Target, a GYD domain-containing protein from Alphaproteobacteria: MAIYCIKIKYTKEAIKGMMEEGIDRADAMRSLSKALGGKLLAFYGMVGQHYHVMAISEVPEYANLSAGIVTAMMANTLEDYKVIPLYESSDITKVSAMYKEVMSSYKRPGKLIS

Starting antibody Fv: VH: QVQLQESGPGLVKPSETLSLTCTVSGFLMSEFDFHWVRQAPGKGLEWLGVINPIGKTYYNTPFTSRLTISVDTSKNQFSLKLSSVTAADTAVYYCARAFFSLFHHWGQGTLVTVSS VL: EIVLTQSPDFQSVTPKEKVTITCRASQSIEEDLHWYQQKPDQSPKLLIKNASELYSGIPSRFSGSGSGTDFTLTINSLEAEDAATYYCQQDNNYEATFGQGTKLEIK

The site is a mostly helical stretch of the target running from E21 to K39. It is rich in charge, with acidic E21, D24 and D27 and basic R25, R30, K34 and K39, while I23, A28 and S31 offer some uncharged surface. Residues are numbered sequentially along each chain, not by an antibody scheme.

All structures here are predicted, and all changes in binding are computed from them rather than measured. Each step makes one or two replacements in the template, the best design so far, and is judged against it.

## Step 1: heavy-chain F99S

Heavy-chain F99S is predicted to be strongly deleterious. In the template, this CDR-H3 phenylalanine lies against target I23, D27 and A28. With serine, the complex cannot be modelled reliably, which suggests that the ring supplies packing a small polar side chain cannot. The template keeps F99.

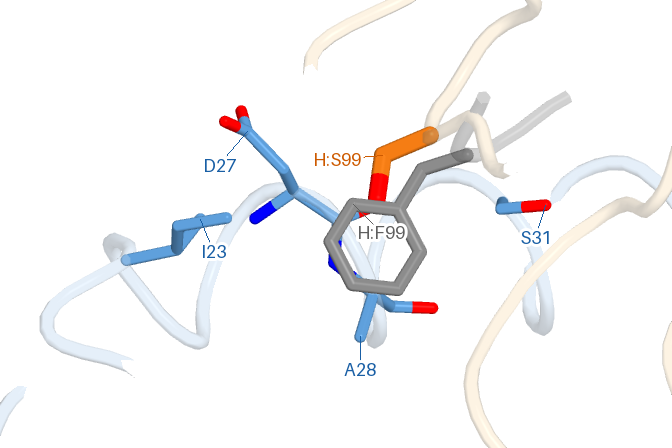
Heavy-chain F99S beside target I23, D27, A28 and S31, with the old side chain in gray, the new one in orange and the target residues in blue. These views use one predicted model apiece and draw its polar contacts as dashes; a bond that most other predictions lack is treated as absent in the text.

## Step 2: light-chain N92D

Light-chain N92D, in CDR-L3, is predicted to be highly deleterious and is dropped. The asparagine only grazes target K34, and the variant has no dependable binding geometry. An acid near a lysine might look attractive, but light-chain D32 and D91 already engage that lysine, so another carboxylate may crowd negative charge together.

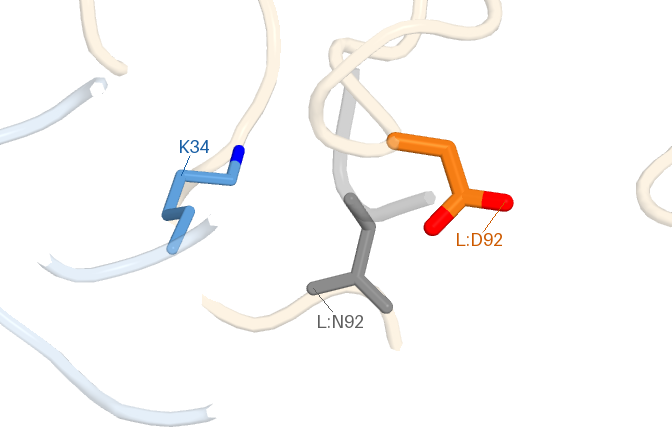
Light-chain N92D near target K34, with the variant overlaid on the template's pose.

## Step 3: heavy-chain E31I

The prediction for heavy-chain E31I is strongly deleterious. This CDR-H1 glutamate forms a salt bridge with target R25, which isoleucine cannot do. The variant's placement on the target is uncertain, but the missing charge pair is a likely cause, and the glutamate stays.

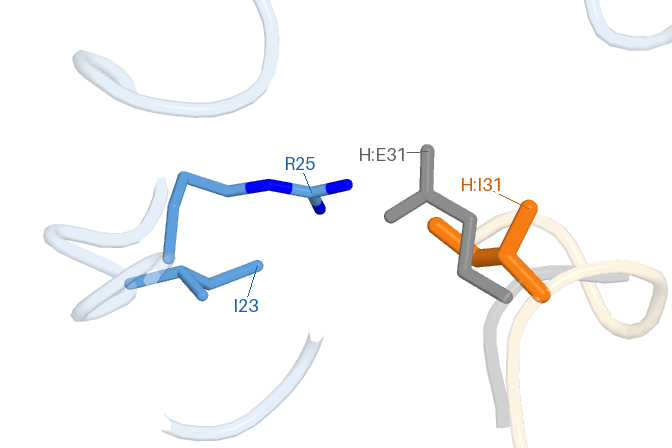
Heavy-chain E31I superimposed on the template's pose, with target I23 and R25.

## Step 4: heavy-chain L28S and light-chain N92L

Together, heavy-chain L28S and light-chain N92L are predicted to be beneficial. Heavy-chain position 28, in CDR-H1, has no consistent contact with the target before or after. Light-chain position 92 goes from a glancing touch on target K34 to a backbone hydrogen bond with it, so leucine may help by settling the loop. Neither replacement is tested alone, so the gain belongs to the pair, and both enter the template.

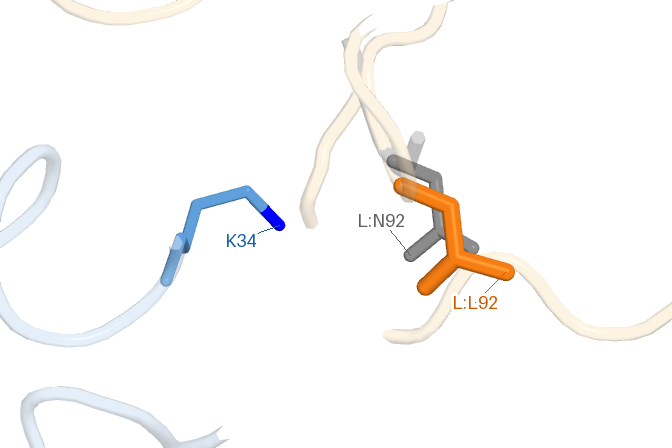
Light-chain N92L next to target K34.

## Step 5: light-chain E53T

Light-chain E53T is predicted to be beneficial and is carried forward. Neither residue at this CDR-L2 position holds a lasting contact with the target, and nearby light-chain N50 loses its packing against target R30. The contacts therefore do not explain the gain. Removing a negative charge might ease longer-range repulsion from the target's acidic residues.

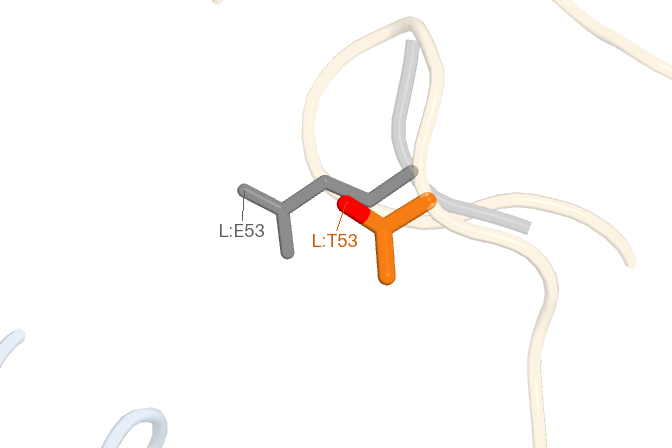
Light-chain E53T, with no target residue close enough to draw.

## Step 6: light-chain N50L

A beneficial effect is predicted for light-chain N50L, also in CDR-L2. The asparagine hydrogen-bonds to target R30, whereas leucine rests against it. Arginine has a long aliphatic stem, and light-chain D32 and D91 already pair with its charged tip, so nonpolar cover may be worth more here than another polar partner. L50 joins the template.

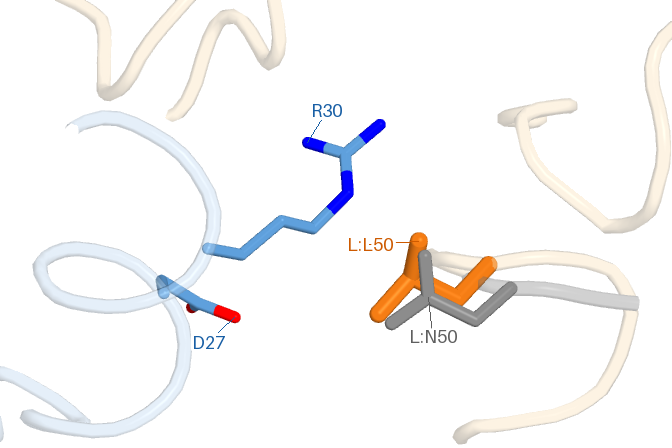
Light-chain N50L with target D27 and R30.

## Step 7: light-chain L50Y

Light-chain L50Y is predicted to be deleterious. Tyrosine still lies against target R30, but light-chain D32 and D91 both lose their salt bridges to that arginine. D91 gains one with target K34, while light-chain L92 loses its backbone hydrogen bond to the same lysine. The larger ring seems to disturb the surrounding charge network, and leucine is retained.

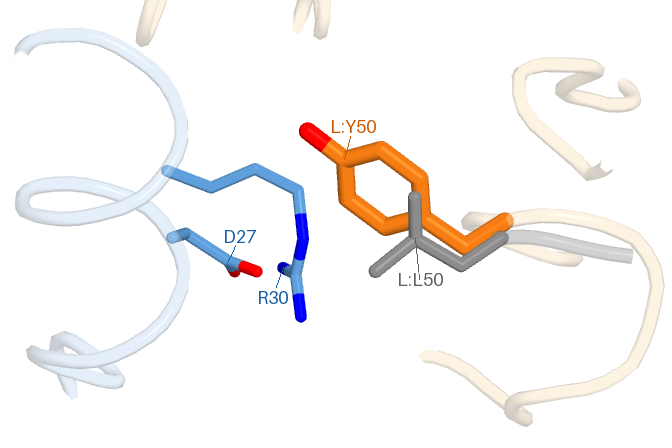
Light-chain L50Y with target D27 and R30.

## Step 8: light-chain L50W

At the same position, light-chain L50W is predicted to be strongly deleterious. Tryptophan keeps the packing against target R30 and adds a hydrogen bond to target D27. However, target S31 loses its hydrogen bonds with heavy-chain D33 and the heavy-chain F100 backbone, along with its contact with heavy-chain F99. The bulky indole may shift the helix away from the heavy-chain loops. The template is unchanged.

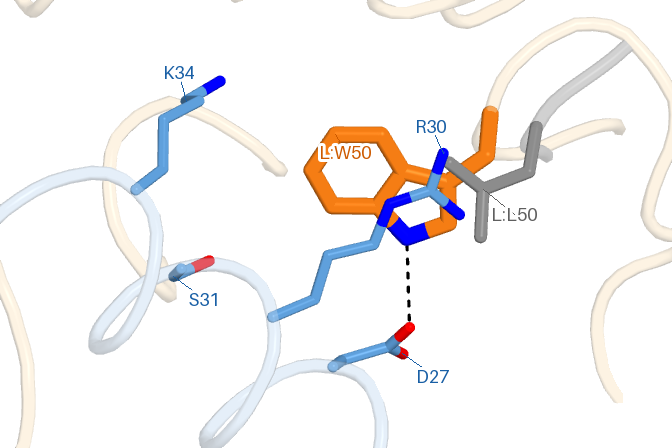
Light-chain L50W among target D27, R30, S31 and K34.

## Step 9: heavy-chain F99D and light-chain L50H

Combining heavy-chain F99D with light-chain L50H is predicted to be severely deleterious, and neither is kept. In the template, the phenylalanine covers target I23, D27, A28 and S31, and the leucine covers target R30. No trustworthy arrangement emerges for the variant. Aspartate would put negative charge close to target D27, and histidine is more polar than leucine, but their effects cannot be separated.

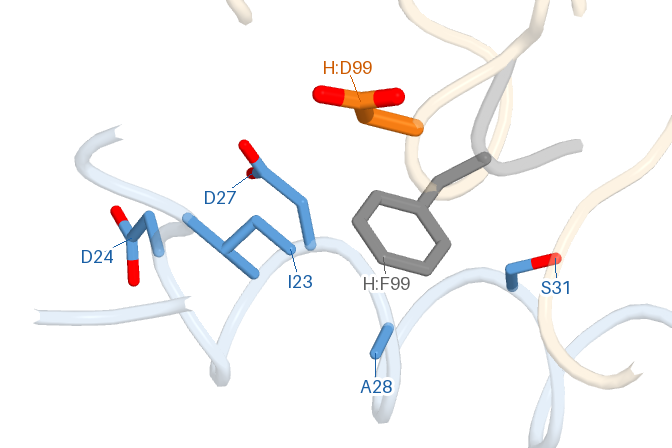
Heavy-chain F99D overlaid on the template's pose, with target I23, D24, D27, A28 and S31.

## Step 10: heavy-chain F100V

Heavy-chain F100V, in CDR-H3, is predicted to be highly deleterious. Like phenylalanine, valine makes a backbone hydrogen bond to target S31 and sits against target S31 and K34, so the contacts alone do not account for the loss. A short, branched side chain probably covers less of the same surface. F100 remains.

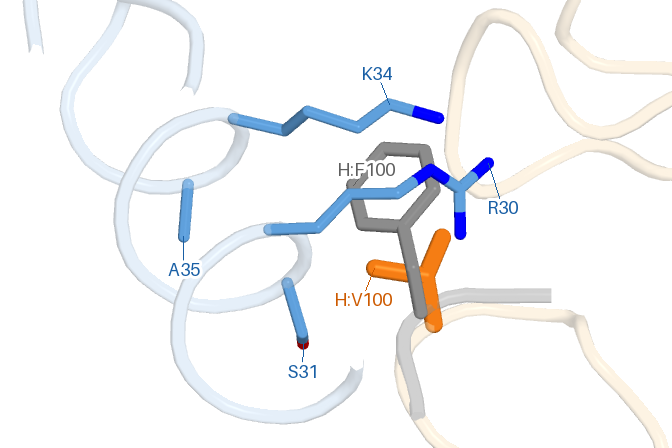
Heavy-chain F100V facing target R30, S31, K34 and A35.

## Step 11: heavy-chain S28Y

The replacement heavy-chain S28Y is predicted to be deleterious and is not adopted. In the current template the serine just brushes target E13, while tyrosine finds no stable partner. Across the interface, light-chain D91 loses its backbone hydrogen bond to target K34. The link is unclear, though added bulk in CDR-H1 could alter how the Fv sits.

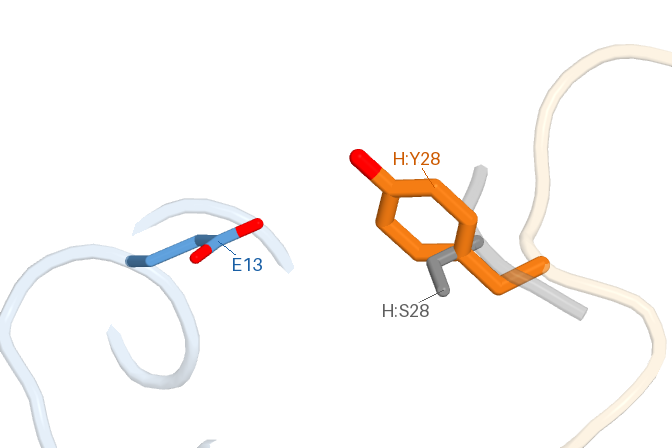
Heavy-chain S28Y near target E13.

## Step 12: heavy-chain S30W/D33L

Heavy-chain S30W/D33L is predicted to be neutral, so the template stands. Tryptophan preserves the serine's packing against target A75 but gives up the hydrogen bond to its backbone. Leucine loses the aspartate's hydrogen bond to target S31 and makes no steady contact in its place. Either these two CDR-H1 bonds contribute little, or the new side chains offset their loss.

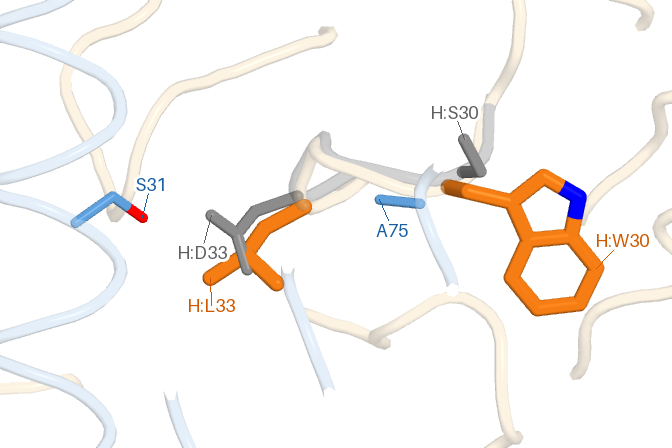
Heavy-chain S30W/D33L with target S31 and A75.

## Step 13: heavy-chain F99H and light-chain D32W

A strongly deleterious effect is predicted for heavy-chain F99H with light-chain D32W, and both are discarded. The variant cannot be placed on the target with confidence. Histidine brings a smaller, polar ring to the patch around target I23 and A28, and tryptophan cannot reproduce the CDR-L1 aspartate's salt bridges to target R30 and K34. Either change, or both, could be responsible.

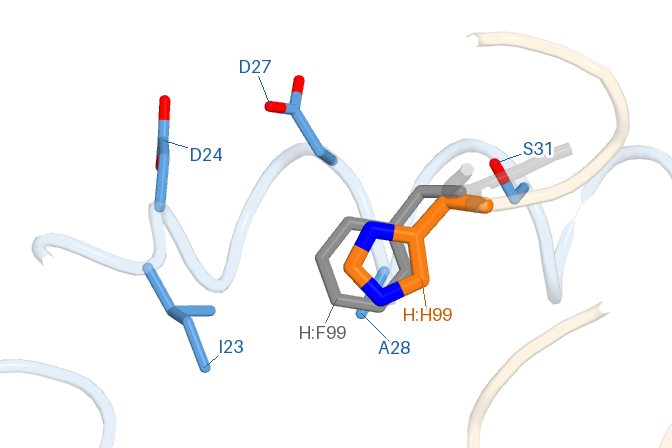
Heavy-chain F99H beside target I23, D24, D27, A28 and S31.

## Step 14: heavy-chain F99L

Heavy-chain F99L is predicted to be strongly deleterious. Leucine still meets target D27 and A28 but no longer reaches target I23 or S31. Heavy-chain R97 loses its salt bridge to target E21, and heavy-chain S30 loses its hold on target A75. New packing and a hydrogen bond between heavy-chain H104 and target D27 do not compensate. Hydrophobicity alone appears insufficient without the ring's breadth, and phenylalanine stays.

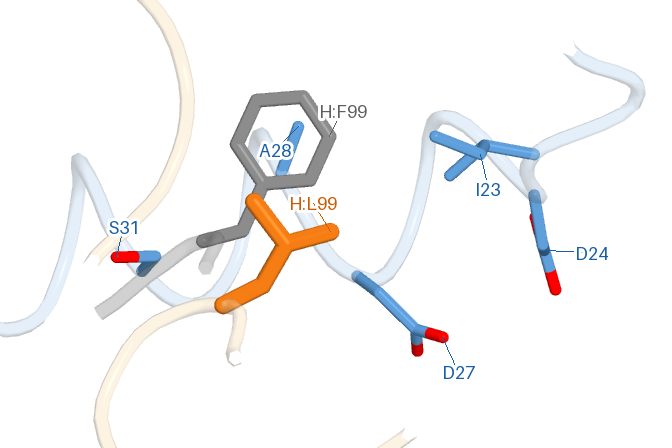
Heavy-chain F99L against target I23, D24, D27, A28 and S31.

## Step 15: heavy-chain F99Y/L102F

The CDR-H3 pair heavy-chain F99Y/L102F is predicted to be highly deleterious and is set aside. Tyrosine touches the same target residues as the original ring, and position 102 still leans on target D27. Elsewhere, heavy-chain F32 parts from target I23, and heavy-chain S30 loses its hydrogen bond to the backbone of target A75. The extra bulk may strain a close fit, though neither replacement can be singled out.

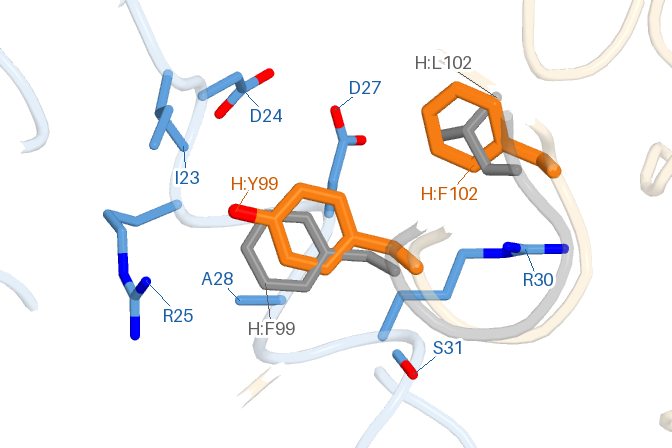
Heavy-chain F99Y/L102F with nearby target residues, including I23, D27, A28 and S31.

## Step 16: heavy-chain F100D

For heavy-chain F100D, the prediction is strongly deleterious. Aspartate keeps the contacts with target S31 and K34 and adds a salt bridge to that lysine. Heavy-chain F32 also gains contact with target E21, and heavy-chain H104 hydrogen-bonds to target D27. Against this, heavy-chain S30 and D33 lose their links to target A75 and S31, respectively. As with valine, the likely cost is the missing aromatic surface, which a charge pair does not repay. The template keeps F100.

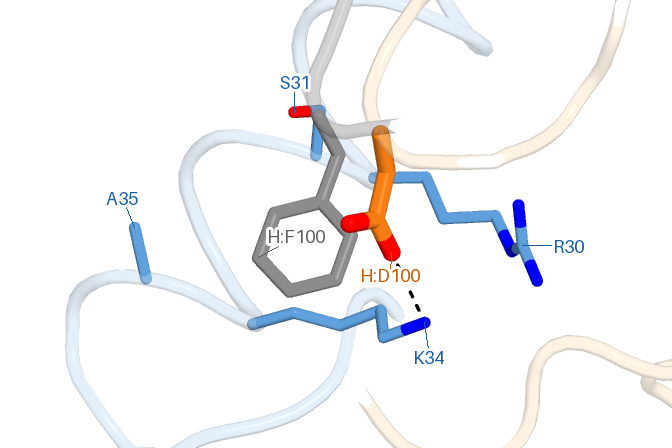
Heavy-chain F100D facing target R30, S31, K34 and A35.

## The resulting design

The best design is the template from step 6, carrying heavy-chain L28S and light-chain N50L/E53T/N92L. It is predicted to bind far better than the start, and its interface is modelled with confidence.

Final sequence: VH: QVQLQESGPGLVKPSETLSLTCTVSGFSMSEFDFHWVRQAPGKGLEWLGVINPIGKTYYNTPFTSRLTISVDTSKNQFSLKLSSVTAADTAVYYCARAFFSLFHHWGQGTLVTVSS VL: EIVLTQSPDFQSVTPKEKVTITCRASQSIEEDLHWYQQKPDQSPKLLIKLASTLYSGIPSRFSGSGSGTDFTLTINSLEAEDAATYYCQQDLNYEATFGQGTKLEIK

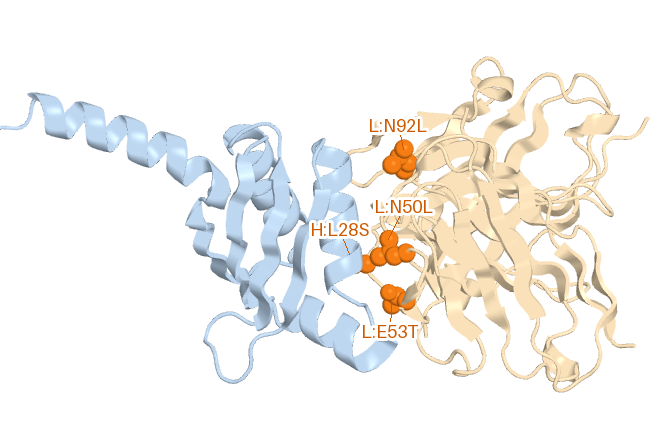
The whole final complex, with the target in pale blue, the binder in pale orange and the side chains that differ from the start as orange spheres.

## What the predictions favor

The predictions favor phenylalanine at both heavy-chain positions 99 and 100, the first spanning target I23, D27, A28 and S31 and the second covering target S31 and K34. Around them, they favor complementary charges, most clearly heavy-chain E31 opposite target R25. Light-chain D32 and D91 appear to play a similar part at target R30 and K34. The other salt bridges are present but not tested directly: heavy-chain R97 with target E21, light-chain E30 with target K39, and light-chain K49 with target D24 and D27.

At light-chain position 50, a medium-sized nonpolar side chain suits target R30 best among those tried. Threonine is preferred to glutamate at light-chain position 53, and light-chain L92 is favored in combination with heavy-chain S28. Heavy-chain positions 30 and 33 tolerate the one joint replacement tried.

The changes to avoid are shrinking either CDR-H3 phenylalanine, enlarging heavy-chain positions 99 and 102 together, removing the acid at heavy-chain position 31 or adding one at light-chain position 92, and placing large aromatics at light-chain position 50 or tyrosine at heavy-chain position 28. In these variants, a new hydrogen bond or salt bridge does not improve predicted binding when it comes with the loss of established contacts elsewhere.